The target is the MRH domain of human endoplasmic reticulum lectin 1. Its binding site spans a set of β-strands and the loops and helical residues around them.

Target sequence: SYCFRGGVGWWKYEFCYGKHVHQYHEDKDSGKTSVVVGTWNQEEHIEWAKKNTARAYHLQDDGTQTVRMVSHFYGNGDICDITDKPRQVTVKLKCKESDSPHAVTVYMLEPHSCQYILGVESPVICKI

Starting design, a 70-residue minibinder: DNLDDLTEEELRARGAKVQRQTVWFDPKTGTYTATYEDGSTRELNPDEQRGVRAFRAQLVNRGALLARLQ

Here is the predicted structure of the unmutated complex.
Amino acid sequence: SYCFRGGVGWWKYEFCYGKHVHQYHEDKDSGKTSVVVGTWNQEEHIEWAKKNTARAYHLQDDGTQTVRMVSHFYGNGDICDITDKPRQVTVKLKCKESDSPHAVTVYMLEPHSCQYILGVESPVICKI
Amino acid sequence: DNLDDLTEEELRARGAKVQRQTVWFDPKTGTYTATYEDGSTRELNPDEQRGVRAFRAQLVNRGALLARLQ
């Protein structure tokens, strides 16, 4: 299994690198509810990247170290009843140095209805 | 459009709810520990340890997804 599982609220999330992003809720009485937030498709990502070429690598001035970021598009999620469009998520892989070289930070947010961002920060990303 | 350009801090200022979690290796225990936004911590169980190690290995695999998508 290559999945990161996180979240502390009603919705938990599962990020399987190069495969998908799901949100889920488990209830002992009602079972599991799962929503596909985005599915990896290399050709769709490449089409997205051509239209969004400024997102290859980003360097941020944080005053201490250069931070690199690469964005990947995961589309074709479950249809959103608010927008009538498939859910989607932009996965941001960010270089971030840490006192713990094995650390991985993941955050997930939904800035607009059914449009998500999933950030991954780790020193291991600085080596790519 | 410009959501990809906003920092986590700017997105929080717009009212976005952020579910942030850090998994890190504690050399004293020899295991991974999760730290949550409220500062609480939890030692990961063996299945979670294997999952995190495999996930990190995929991030380190610099040739598979990242290099071809520039």

All the complexes described here are computer models, and the binding outcomes are predicted from them, not measured. Each variant places substitutions in the current lead, the best binder so far.

## Variant 1

What happens when the starting design receives D4E and L65D?

Prediction: Affinity is expected to stay about the same, so neither is kept. In the binder's opening loop, Glu4 trades aspartate's salt bridge with target Arg55 for packing against target Trp48, Arg55 and Thr90, perhaps an even exchange. Binder position 65 has no stable contact either way.

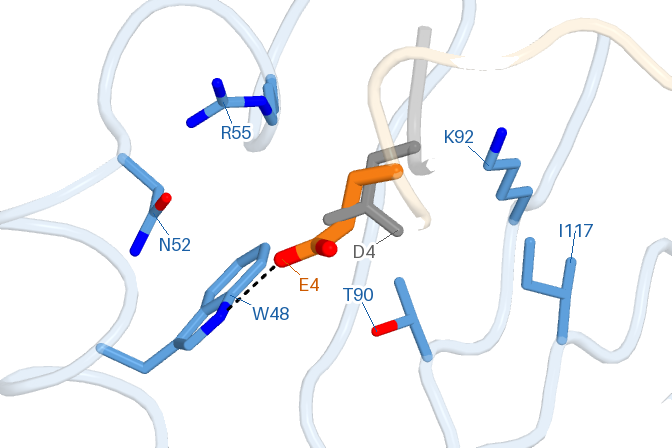
D4E near target Trp48, Arg55 and Thr90, with the old side chain gray, the new one orange and target residues blue. In every panel, a dashed line is a polar contact in that particular model; only those that persist from model to model count as bonds in the text.

## Variant 2

How do W24V and Q58G affect binding?

Prediction: Little change in affinity is expected, and the starting design stays. Val24, in the binder's first strand, only grazes target Ala103, and Gly58, in its second helix, nearly loses touch with target Tyr17. The original packing at these spots appears dispensable.

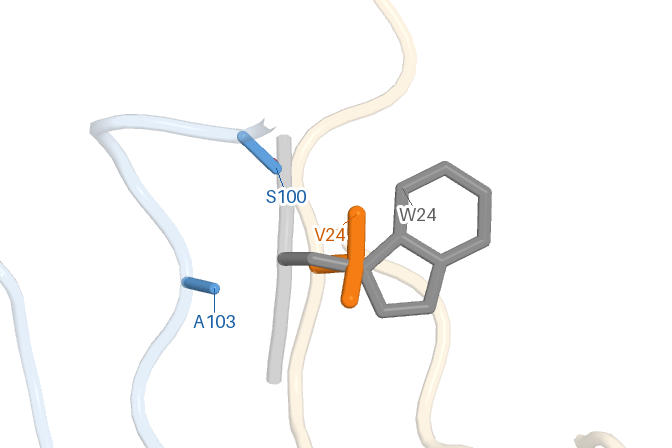
W24V beside target Ser100 and Ala103.

## Variant 3

What follows from L3W with F55L?

Prediction: The pair is expected to enhance affinity and becomes the current lead. Trp3 keeps leucine's contacts with target Pro111 and His112, while its larger ring reaches target Gln115 and Ile117 and it hydrogen-bonds to His112. In the second helix, Leu55 still lies against the target's aromatic Phe4, Phe15 and Tyr17 but lets go of Val104. Either substitution could supply the gain.

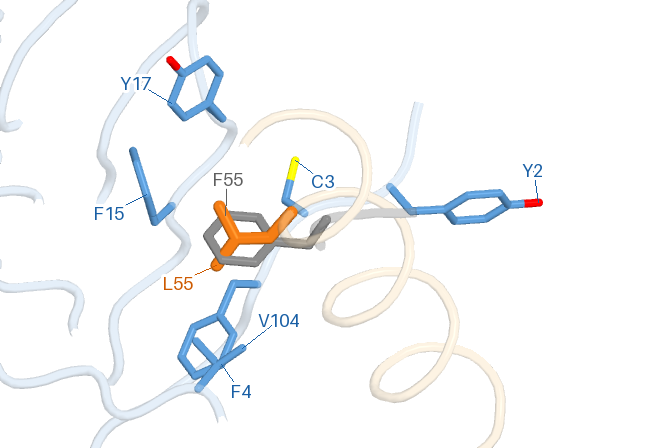
F55L among target Phe4, Phe15, Tyr17 and Val104.

## Variant 4

Do Q21M and L65E alter affinity?

Prediction: They are expected to leave it much as it is, and are dropped. Met21 loses glutamine's hydrogen bond to the backbone of target Gly7 but preserves packing on target Phe4 and strand pairing with Val106. Glu65 gives up leucine's contact with target Ile128. A new salt bridge from binder Asp5 to target Arg55 may compensate.

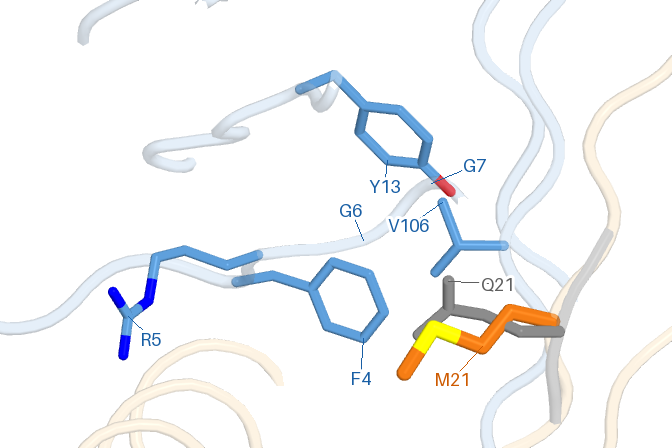
Q21M near target Phe4, Gly7 and Val106.

## Variant 5

What is the effect of V23Y plus G51F?

Prediction: This variant is expected to reduce affinity slightly and is set aside. Tyr23 repeats valine's packing on target Phe4 and backbone pairing with Val104. Phe51 presses on target Phe4 and Arg5, where the helix's glycine made only glancing contact. Binder Gln21 and Val52 both lose Phe4, suggesting that the added rings crowd their neighbors.

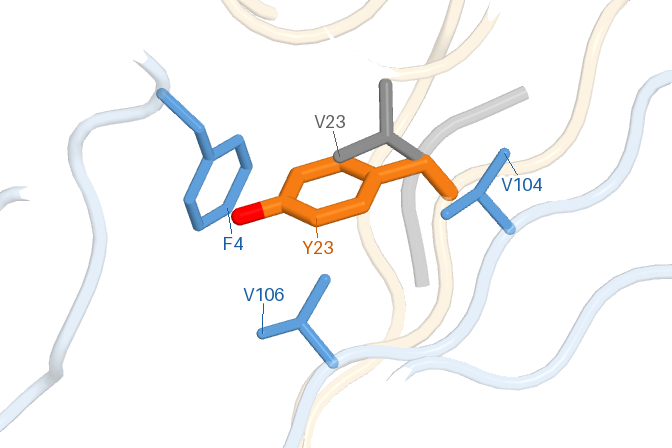
V23Y beside target Phe4, Val104 and Val106.

## Variant 6

How does the current lead respond to W3M and V23W?

Prediction: A slight reduction in affinity is expected, so neither is retained. Met3 packs only against target Pro111, though its backbone bonds to target Lys92. Trp23 extends beyond target Phe4 to Gly6 and Val106, but binder Gln21 again loses Phe4. Either thinner loop packing or strand crowding could be responsible.

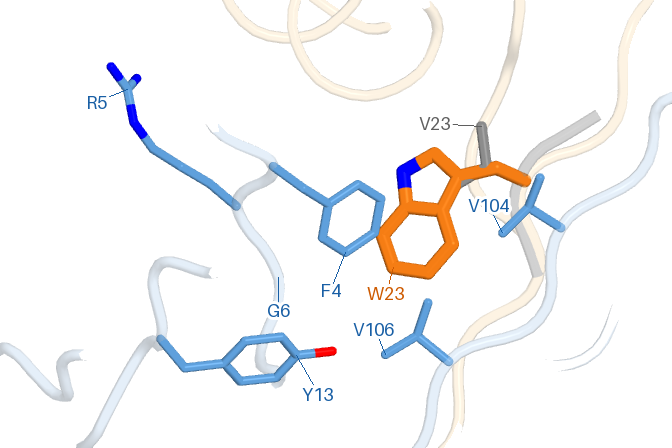
V23W near target Phe4, Gly6 and Val106.

## Variant 7

What comes of combining W3L with R50W?

Prediction: Expected affinity holds steady, and the current lead stands. Leu3 retreats to target Pro111 and His112, while Trp50 rests on target Tyr2 as arginine did. Unless Trp50 masks a loss, tryptophan's extra reach at binder position 3 is not essential.

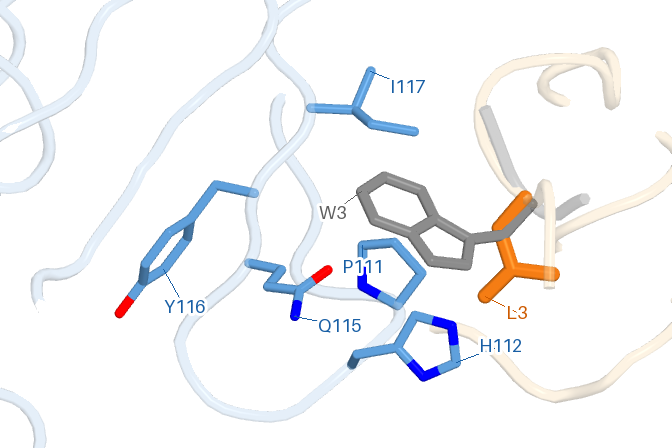
W3L beside target Pro111, His112, Gln115 and Ile117.

## Variant 8

What do A16V and G63L do together?

Prediction: They are expected to enhance affinity, and both are carried forward. In the loop before the first strand, Val16 settles against target Leu109 and Pro111, whereas alanine only brushed Leu109. Leu63 reaches target Ile125 and Ile128 from a previously unengaged helix position. Both plausibly bury more nonpolar surface, and replacing glycine may also steady the helix.

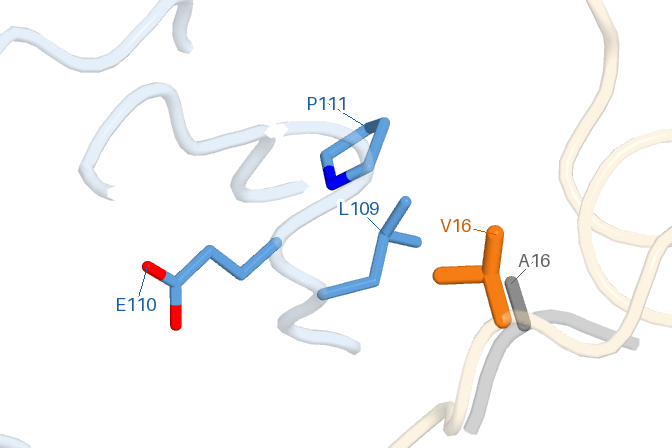
A16V next to target Leu109, Glu110 and Pro111.

## Variant 9

How does a variant with R50M and R56G fare?

Prediction: Affinity is expected to fall slightly, and the pair is discarded. Met50 maintains the contact with target Tyr2. Gly56 forfeits arginine's hydrogen bond to target His102 and its packing on His102 and Val104, while binder Trp24 and Phe25 also lose contacts. This makes R56G the likelier cause, although it is not tested alone.

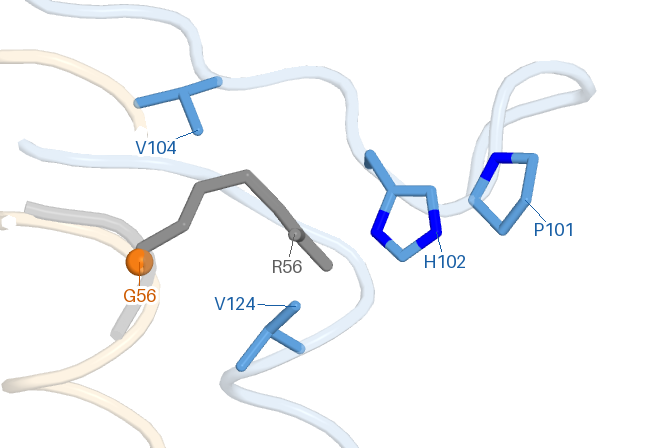
R56G near target His102, Val104 and Val124.

## Variant 10

Does introducing glutamines through W3Q and D5Q matter?

Prediction: No appreciable shift in affinity is expected, so the current lead remains. Gln3 packs against target Pro111 and His112, as tryptophan does, and hydrogen-bonds to His112, suggesting that a polar side chain can serve here. Gln5, like aspartate, merely skims target Arg55.

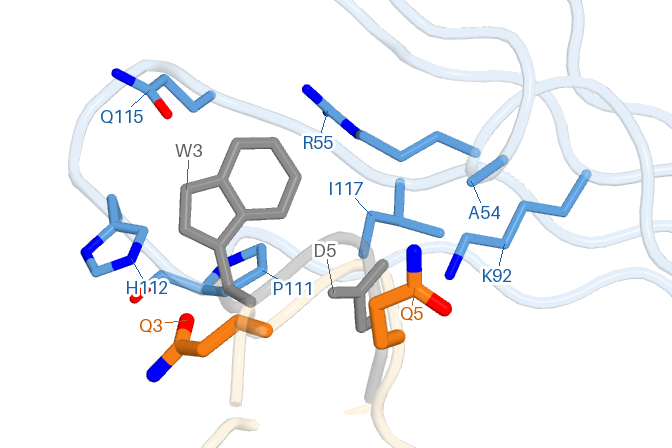
W3Q and D5Q with target Arg55, Lys92, Pro111 and His112.

## Variant 11

What results from Q19I and Q58N?

Prediction: These substitutions are expected to reduce affinity and are not kept. Ile19 preserves the first strand's backbone pairing with target Met108 and adds contact with target Gly7. Asn58 meets target Tyr17 as glutamine did. Binder Trp24 loses target Ser100, but the contacts do not clearly explain the decline.

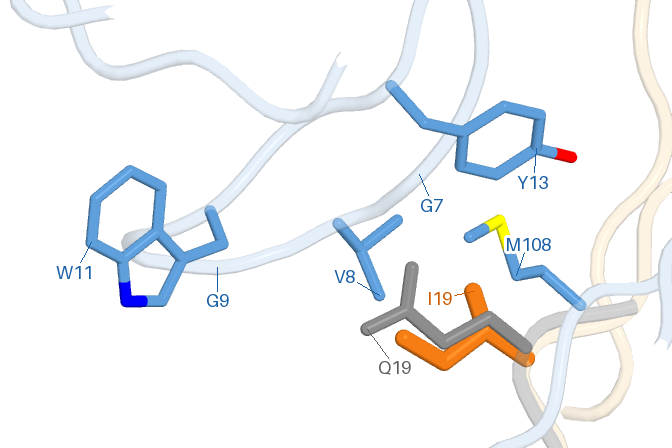
Q19I near target Gly7, Trp11 and Met108.

## Variant 12

Where do D4L and L66Y take the design?

Prediction: Enhanced affinity is expected, making this the current lead. Leu4 gives up the salt bridge to target Arg55 but packs against target Arg55, Thr90 and Ile117, keeping its backbone bond to Lys92. Binder Asp5 takes over the salt bridge, so the loop seems to gain nonpolar contact without sacrificing charge pairing. Tyr66 lies against target Tyr57 instead of His72 and may also contribute.

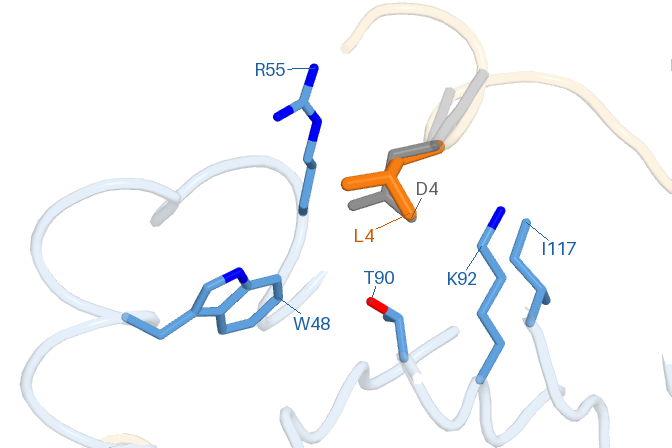
D4L among target Arg55, Thr90, Lys92 and Ile117.

## Variant 13

What happens with R20L and W24N?

Prediction: The expected affinity is essentially unchanged, and neither is adopted. Leu20 loses arginine's salt bridge to target Glu121 yet still covers target Thr105 and Tyr107, so packing may matter more than charge at this strand position. Asn24 swaps packing on target Ser100 for a hydrogen bond and stays against Ala103.

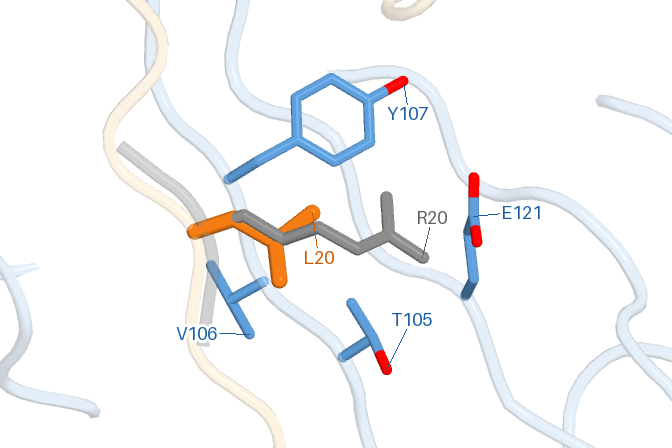
R20L beside target Thr105, Tyr107 and Glu121.

## Variant 14

How do W3A and G51W play out?

Prediction: They are expected to reduce affinity greatly and are rejected. Ala3 retains only target Pro111. Trp51 spreads across target Tyr2, Cys3 and Phe4, which glycine scarcely touched, and on to Phe15, Tyr17, Val104 and Val106. Binder Trp24 meanwhile loses target Ser100 and Ala103. Despite its many contacts, the new ring may wedge into an already close fit, though the trimmed loop could share the blame.

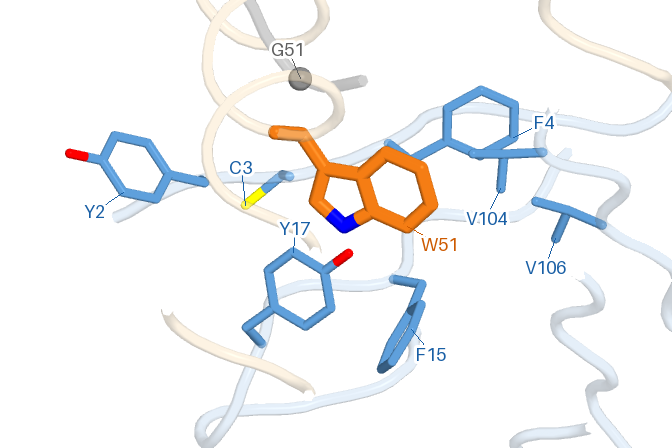
G51W among target Tyr2, Phe4, Phe15 and Tyr17.

## Variant 15

What is the outcome of W3F with L63P?

Prediction: Comparable affinity is expected, leaving the current lead in place. Phe3 reproduces tryptophan's packing without the hydrogen bond to target His112, which suggests that bond is optional. Pro63 touches target Ile128, whereas Leu63 has no lasting contact in the current lead's model.

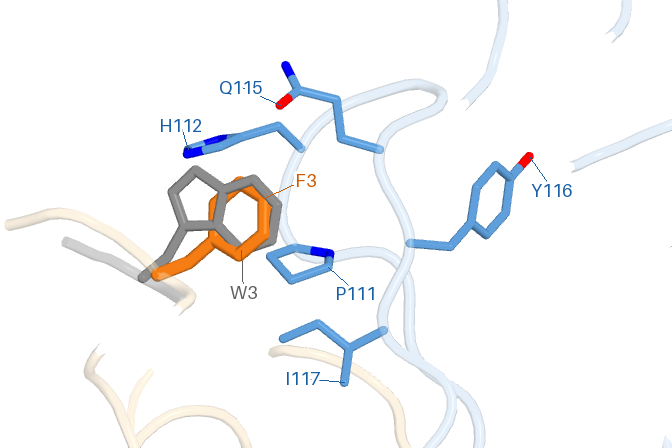
W3F near target Pro111, His112, Gln115 and Ile117.

## Variant 16

What if neighboring strand positions receive V23W and W24Q?

Prediction: The pair is expected to reduce affinity slightly and is left behind. Trp23 again adds target Gly6 and Val106 while binder Gln21 loses target Phe4. Gln24 replaces packing on target Ser100 and Ala103 with a hydrogen bond to Ser100. Since binder position 24 tolerates other substitutions, the ring at 23 is the stronger suspect.

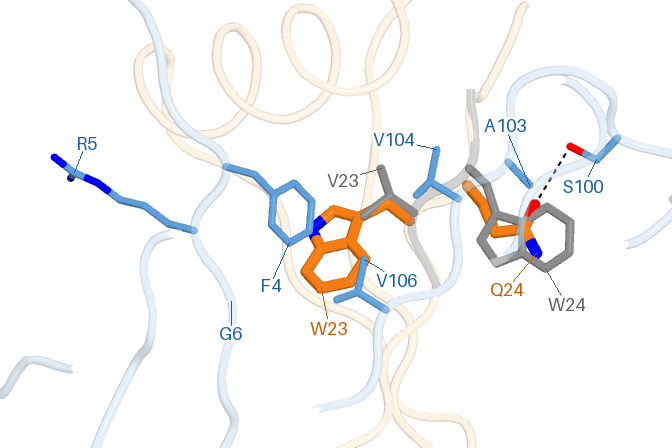
V23W and W24Q with target Phe4, Ser100, Ala103 and Val106.

## Variant 17

How does binding respond to L4W and G51Y?

Prediction: A large reduction in affinity is expected, so both are dropped. Trp4 keeps leucine's partners, but binder Asp5 loses its salt bridge to target Arg55. Tyr51 bears on target Tyr2, Cys3 and Phe4 and hydrogen-bonds to the backbone of Phe15 and Tyr17. As in variant 14, a ring replacing binder Gly51 may intrude here. Phe51, in the milder variant 5, instead points toward target Arg5.

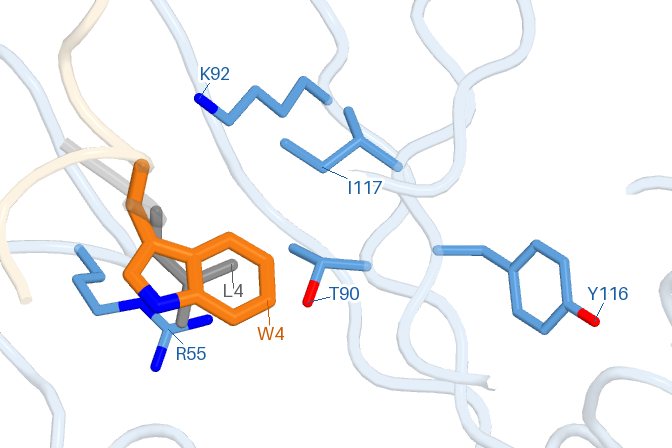
L4W beside target Arg55, Thr90, Lys92 and Ile117.

## Variant 18

What do V23L and L63W bring about?

Prediction: Together they are expected to enhance affinity slightly, and both are kept. Leu23 preserves valine's packing on target Phe4 and pairing with Val104, while binder Gln21 gains hydrogen bonds to target Tyr13 and the Val106 backbone. Trp63 reaches target Ile128, which leucine no longer held. Either a snugger strand or the added helix contact could account for the gain.

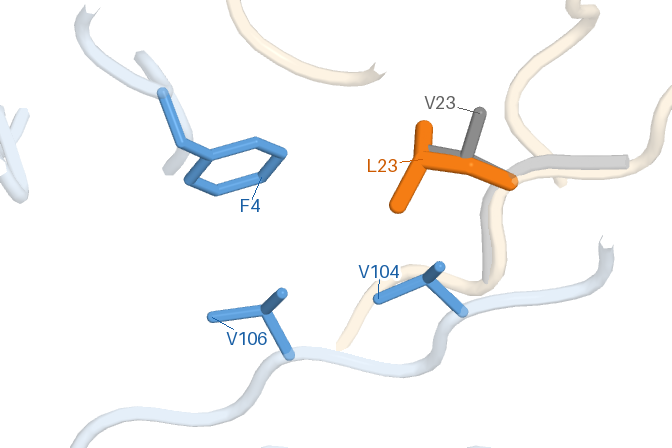
V23L next to target Phe4, Val104 and Val106.

## The resulting design

Variant 18 is the best overall, with predicted affinity far above that of the start. It carries L3W, D4L, A16V, V23L, F55L, G63W and L66Y.

Final sequence: DNWLDLTEEELRARGVKVQRQTLWFDPKTGTYTATYEDGSTRELNPDEQRGVRALRAQLVNRWALYARLQ

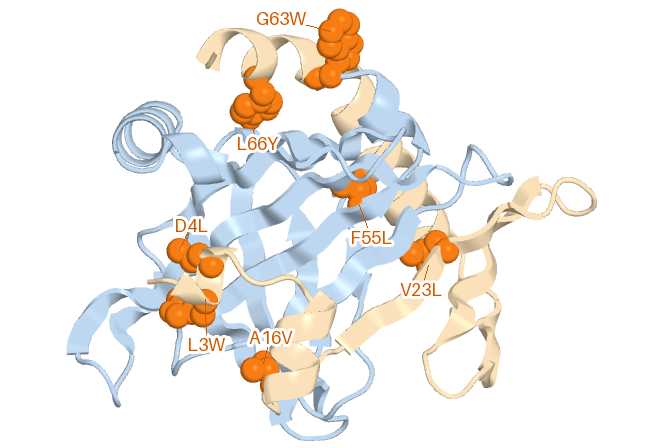
The final complex, with the target pale blue, the binder pale orange and side chains that differ from the start as orange spheres.

The predictions favor a binder whose strand positions 19, 21 and 23 pair with the backbone of target Met108, Val106 and Val104, surrounded by nonpolar packing. That means leucine or valine at binder position 23, leucine at 55 against the target's aromatic cluster, valine at 16 against target Leu109 and Pro111, and a hydrophobic residue at 63 near target Ile128. In the binder's opening loop, they favor Leu4 beside a salt-bridging Asp5, and a side chain at 3 that covers target Pro111 and His112, whether aromatic, leucine or glutamine. Because the substitutions come in pairs, these individual preferences are inferences.

The predictions also favor retaining binder Gly51 and Arg56. They argue against the Q19I and Q58N combination, mildly against aromatic rings at binder position 23, and most strongly against variants with tryptophan or tyrosine at 51.